Side-chain replacements in a minibinder against a Bacillaceae hydrolase

A loop tyrosine stands out at this site on the target, a Bacillaceae hydrolase, with a second tyrosine beside it and a highly charged helix nearby. The binder is a helical protein of 88 residues. Every structure and binding effect described here is computed rather than measured.

Target sequence: MRKLVAIDLDGTFLNQYYTISSLHASTVKKAQQKGAEIVIATGRANFDVQRLFQNEQLSTWVIGANGATTYDPEGNLSVALPMETIYAKEIITWLNEENYYYEIVTDNDIFITNKAKQLLQDEMDIVQNTDRSEMESARERQLGQANIQEIEDYIDVFQSKKEIYKITIVSFDEERRRVAADTLSKKGLNLFSSADFNLEIVDAKASKGNALKKLAKKLDMKQEDIIAIGDSMNDLPMLEIAGTKVAMGNATEEVKQHCDYTTETNEDDGVAHMLEREILQK

Starting binder: MTEEELKELKEEVEKDLIEIVNDVKESSGIKELTEKDFKHIEILLAMKAKKAGEIIAGRPLTSKDQDKVFKIVREVVKDYKEWVEENR

Predicted structure:
Amino acid sequence: MRKLVAIDLDGTFLNQYYTISSLHASTVKKAQQKGAEIVIATGRANFDVQRLFQNEQLSTWVIGANGATTYDPEGNLSVALPMETIYAKEIITWLNEENYYYEIVTDNDIFITNKAKQLLQDEMDIVQNTDRSEMESARERQLGQANIQEIEDYIDVFQSKKEIYKITIVSFDEERRRVAADTLSKKGLNLFSSADFNLEIVDAKASKGNALKKLAKKLDMKQEDIIAIGDSMNDLPMLEIAGTKVAMGNATEEVKQHCDYTTETNEDDGVAHMLEREILQK
Amino acid sequence: MTEEELKELKEEVEKDLIEIVNDVKESSGIKELTEKDFKHIEILLAMKAKKAGEIIAGRPLTSKDQDKVFKIVREVVKDYKEWVEENR
């Protein structure tokens, strides 16, 4: 029985420390040996996912950058939905003028300006309404991403003619996040928030749901053969594509209410429990 | 990771915890950390411990290595919380 299993990354496949547990790694491999098609669906860039996979010898489909890219298990780019250059230029120009921390995500690198780290630190030292411990852990996660390259001038990215798949904004200031979301909510773009302090901007056609639908069609999979698992409201469009909808134990009640059942938390290997139930014990 | 490498890691994790705790207290002006604070501190410590473990081992860590690293992190945080309680 062939199934397509779409698995969210942060808060779902990754544990509370943002790593792949040994049980999740081994259980995905067992599910693949039983003929399941596994797809990781994430806001993260593919190369960050591949870094996570490297030491586990994992190989899956990857819907990255909120659906702006899809890579096959061999690491080949299957779908590419880069932002229109004119929109990316307008966004980045505005972000520089307003002194936001932002990231430019391309096929192989994340570009930040040489002032970006200081901007983020300065904001953290000023913001009063967010716990310092929370901001510290978030900053460490953000700056720990794979393939961060500092550049002096964002114009260099446009002159290189690199395709831009996602622009990420991070601000610990709730009002600055709200202003950015309102300003950048334009026709032709999709905005997502995959973490408490970020906004992620991609092409209007890019979403986890759209990418999963396209992959399912490519693999000749019917809705009844699709399983999706996630933890946040951002996963609802992906969950709606599936015939079997699974909420993580750490999901909100609203997410759980949209799903067929709830598995264990990501701390307790909930994805492994779901794969046992749906793939390995059948 | 070898037993010796894990002992070295634990010493680094202990130092990092104290630095993180002091930074959080100083930056926020609080005297007592909440359970929510410890949750975030533990996450931050785990990320730093993983990096330290890679340096100590001279290689990327496997998920089995990471399981051992995170056990050390939880142990160190637990011991610190017990020390705080004993010195109230």

Each trial modifies the template, meaning the best design so far. Target residues are marked as such, and all others belong to the binder.

Given Val24→Glu, the model expects diminished binding. On helix 1, valine rests against target Ser133. Glutamate hydrogen-bonds to that serine's backbone and touches target Arg132, but brings its negative charge near target Asp131. Lys36 loses its salt bridge to that aspartate, and Asp37 its hydrogen bond to the serine. Charge repulsion plausibly unsettles the patch. The starting design remains the template.

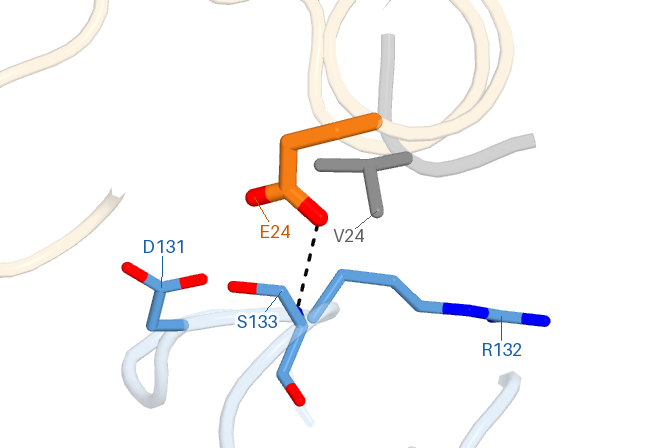
Val24→Glu with target Asp131, Arg132 and Ser133, showing the old side chain in gray, the new in orange and target residues in blue. The close-ups each come from a single predicted structure, whose polar contacts are dashed; the text goes by what most predictions agree on, which may be fewer bonds.

For Ser63→Gln + Asp67→Lys, the computed verdict is detrimental. On helix 3, Ser63 hydrogen-bonds to target Glu56 and Asp67 to target Ser22. Glutamine still bonds to target Glu56 and reaches the backbone of target Ile20, but lysine only grazes the serine. The hydrogen bonds from Leu61 to target Asn55 and from Gln66 to target Thr19 also disappear. These losses seem to outweigh the gains, and neither replacement is kept.

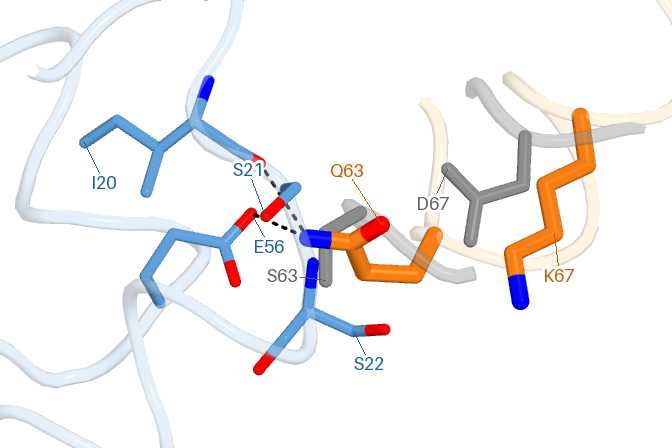
Ser63→Gln + Asp67→Lys with target Ile20, Ser21, Ser22 and Glu56.

Consider Glu42→Asp + Lys50→Leu, which is predicted to worsen binding. On helix 2, Glu42 lies against target Tyr17 and hydrogen-bonds to it, whereas the shorter aspartate hardly reaches it. Leucine likewise gives up most of the lysine's contact with target Thr19. Lost reach at either position could be responsible, and the template stands.

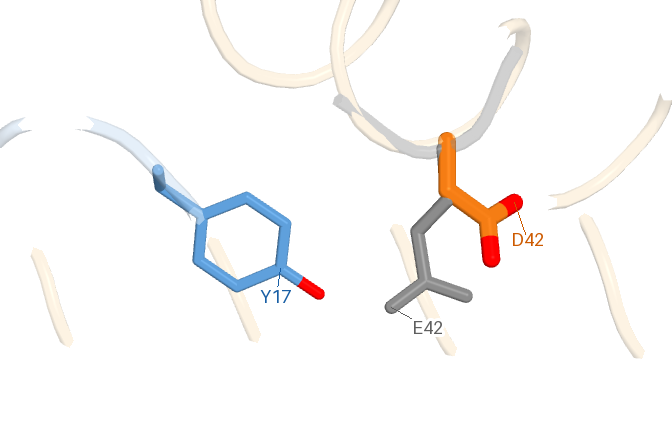
Glu42→Asp with target Tyr17.

The Ser63→Pro + Asp67→Tyr variant's predicted affinity decreases. Proline still touches target Glu56 but has neither a hydroxyl nor a backbone NH to donate a hydrogen bond. Tyrosine drops the bond to target Ser22 and finds no lasting partner, while Leu61 and Gln66 again lose their bonds. This stretch appears to favor compact polar residues, and the pair is discarded.

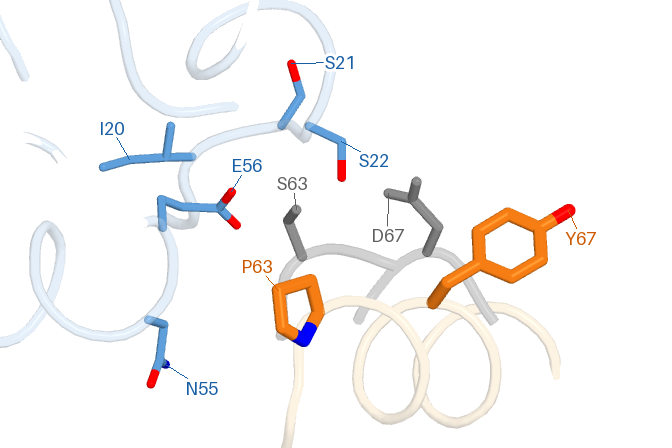
Ser63→Pro + Asp67→Tyr with target Ile20, Ser21, Ser22, Asn55 and Glu56.

Under Glu42→Tyr + Ala46→Gln, the modelled interface becomes much weaker. Both original helix 2 residues sit against target Tyr17. The variant cannot be placed reliably, so its contacts are unknown, though larger side chains may crowd the ring. The template is unchanged.

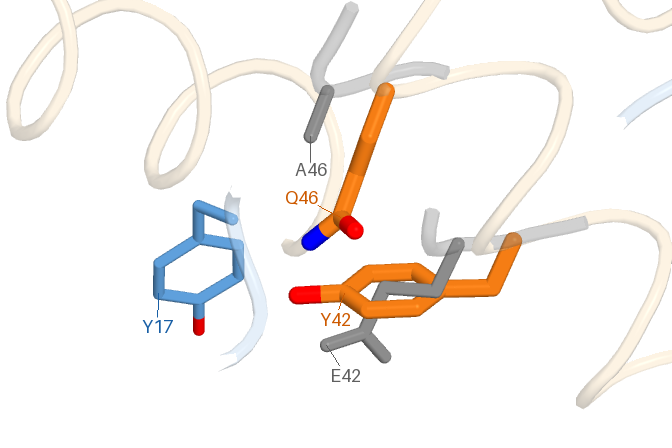
Glu42→Tyr + Ala46→Gln with target Tyr17.

Given Val24→Ile, the model expects improved binding. Isoleucine keeps valine's contact with target Ser133 and extends to target Arg132, while Met47 picks up target Ser137. Unlike the earlier glutamate, it adds bulk without charge, which probably suits a spot near target Asp131. Ile24 enters the template.

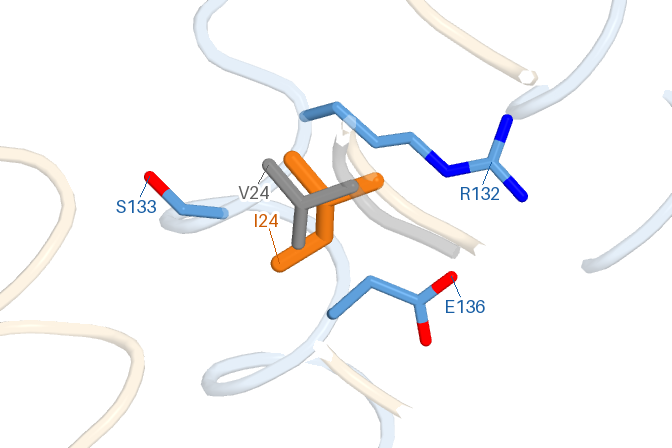
Val24→Ile with target Arg132, Ser133 and Glu136.

For Ser27→Lys + Ile55→Gln, the computed verdict is beneficial. On helix 1, lysine touches target Arg132 as serine does, now pairing like charges. Position 55 on helix 2 has no persistent target contact before or after. These local contacts do not explain the gain. Elsewhere, Lys36 adds a salt bridge to target Glu134 and His40 a hydrogen bond to target Ser137, although the packing gained in the previous trial is lost. The benefit may be indirect, and both replacements are carried forward.

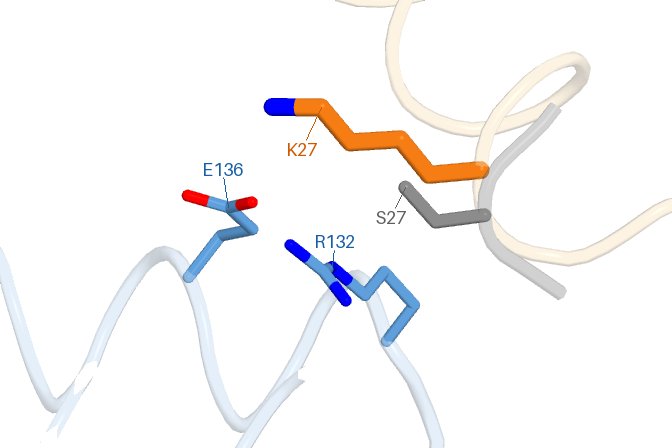
Ser27→Lys with target Arg132 and Glu136.

Consider Met47→Phe + Phe70→Asn, which is predicted to improve binding. On helix 2, phenylalanine preserves methionine's contacts with target Glu140 and Arg141 and adds target Tyr18, spanning helix and loop. On helix 3, asparagine stays against target Tyr17 and trades packing against target Thr19 for a hydrogen bond. The aromatic contact, the polar bond or both could supply the gain. The pair joins the template.

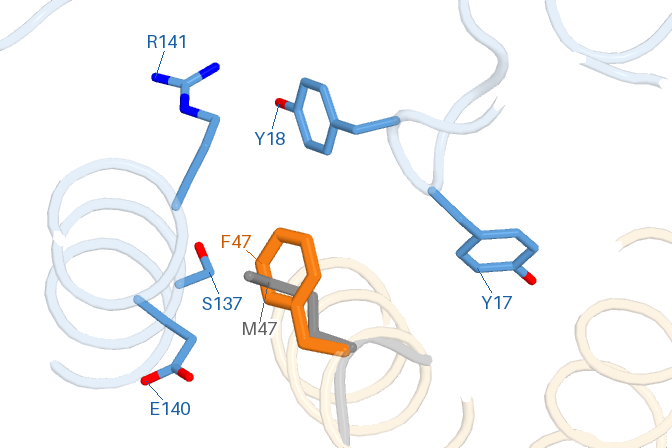
Met47→Phe with target Tyr17, Tyr18, Ser137, Glu140 and Arg141.

The Asp37→Ser variant's predicted affinity is roughly maintained. This helix 2 aspartate bonds to target Ser133 but sits near the like charge of target Asp131. Serine removes that repulsion, hydrogen-bonds to target Asp131 and has a backbone bond with target Ser133. However, Lys36 loses its salt bridge to target Asp131, so the effects may cancel. The template retains Asp37.

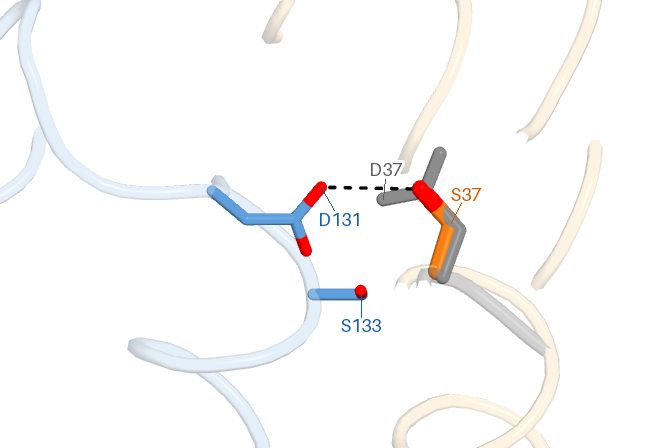
Asp37→Ser with target Asp131 and Ser133.

Under Glu42→Met + Asp67→Gln, the modelled interface becomes far weaker. Methionine touches target Tyr17 without glutamate's hydrogen bond. Asp67 in this template bonds to both the side chain and backbone of target Ser22, and glutamine keeps only the side-chain bond. The missing bonds, or the loss of negative charge, may explain the drop. Neither replacement is adopted.

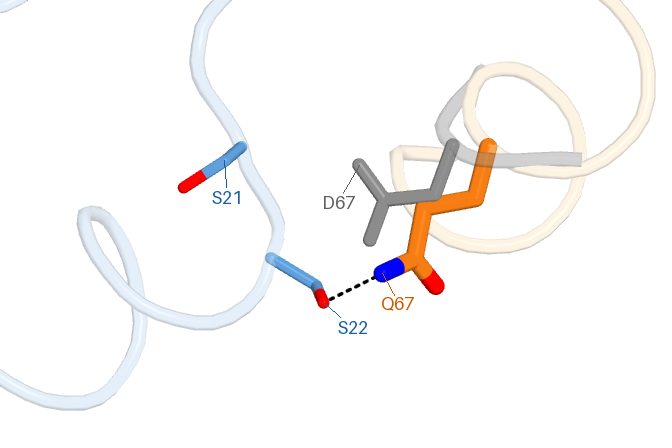
Asp67→Gln with target Ser21 and Ser22.

Given Leu44→Asn + Asp67→Pro, the model expects greatly diminished binding. Leu44 on helix 2 nestles among target Glu136, Ser137 and Glu140, while Asp67 holds target Ser22. No dependable arrangement emerges for the variant. Asparagine presumably sacrifices nonpolar packing, and proline removes the carboxylate and may distort helix 3. The template stands.

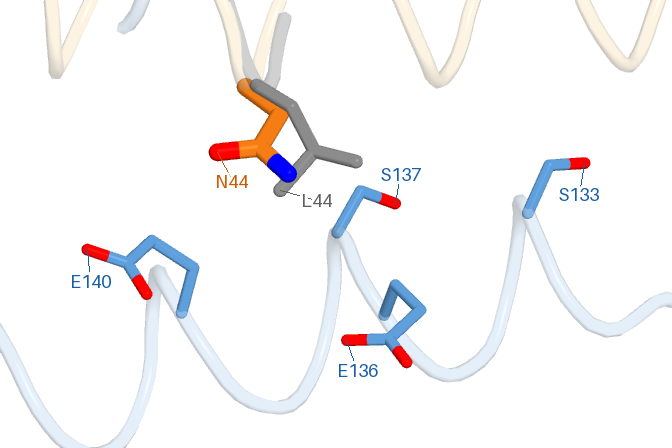
Leu44→Asn, overlaid on the template's pose, with target Ser133, Glu136, Ser137 and Glu140.

For Ile43→Gly, the computed verdict is strongly detrimental. Isoleucine on helix 2 fits against target Tyr18 and Ser137, and glycine holds neither. Phe47 gains target Gly144 but loses target Tyr18 and Arg141, and His40 loses its bond to target Ser137. This lone replacement suggests that Ile43 also supports its neighbors, though glycine may loosen the helix as well. Ile43 stays.

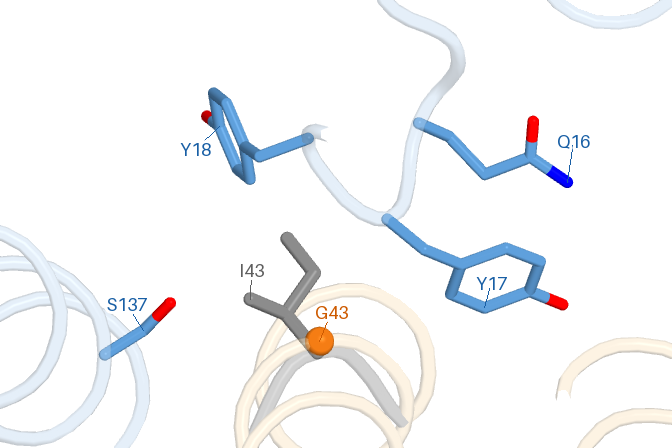
Ile43→Gly with target Gln16, Tyr17, Tyr18 and Ser137.

Consider Lys36→Val + His40→Asn, which is predicted to worsen binding sharply. On the template's helix 2, Lys36 forms salt bridges with target Asp131 and Glu134, while His40 lies along target Ser133 and Glu134 and bonds to target Ser137. The variant's placement is too uncertain to read contacts from, but valine cannot form salt bridges and asparagine offers less surface than histidine. Both are set aside.

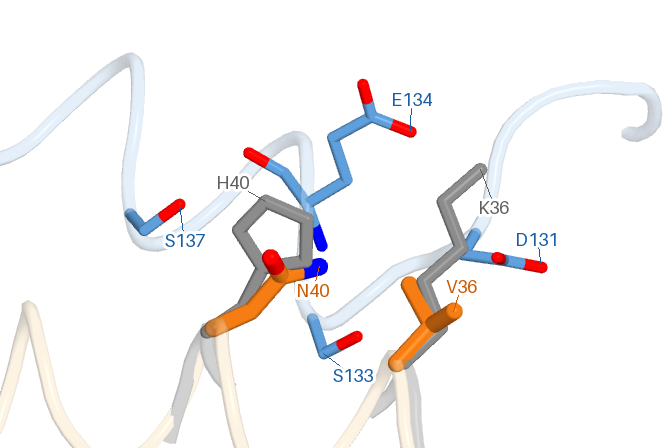
Lys36→Val + His40→Asn, overlaid on the template's pose, with target Asp131, Ser133, Glu134 and Ser137.

The Phe47→Ile + Asp67→Ser variant's predicted affinity decreases. Isoleucine keeps target Glu140 and Arg141 but misses target Tyr18. Ser67 lets go of target Ser22, and a new bond from Ser63 to that residue apparently does not compensate. Either loss could matter, and the template is unchanged.

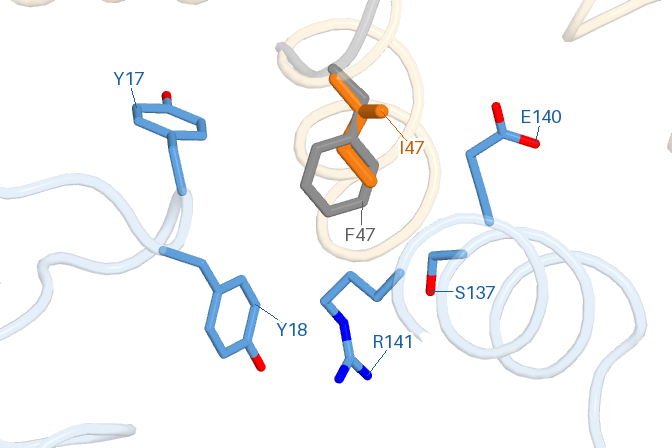
Phe47→Ile with target Tyr17, Tyr18, Ser137, Glu140 and Arg141.

The best design overall carries Val24→Ile + Ser27→Lys + Met47→Phe + Ile55→Gln + Phe70→Asn. It is predicted to bind far better than the start, with a confidently modelled interface.

Final binder: MTEEELKELKEEVEKDLIEIVNDIKEKSGIKELTEKDFKHIEILLAFKAKKAGEQIAGRPLTSKDQDKVNKIVREVVKDYKEWVEENR

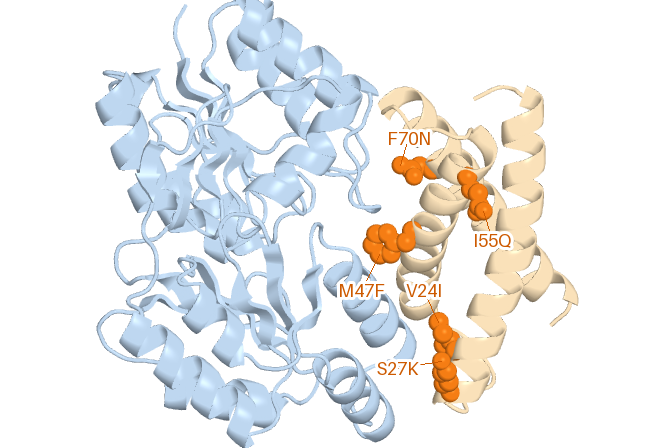
The final complex, with the target pale blue, the binder pale orange and side chains that differ from the start as orange spheres.

The predictions favor a binder whose helix 2 spans the target's tyrosine loop and charged helix, with nonpolar bulk at Ile43 and probably Leu44, and an aromatic ring at 47. Toward the charged helix they favor uncharged isoleucine at 24, a positive charge at 36 and histidine at 40. Around the loop they favor glutamate at 42, a small residue at 46, and compact hydrogen-bonding side chains at 63, 67 and 70. Of these preferences, only those at 24 and 43 rest on single replacements. The changes to avoid appear to be an acid at 24, glycine at 43, added bulk against target Tyr17, and replacements that give up hydrogen bonds to target Tyr17, Ser22 or Glu56.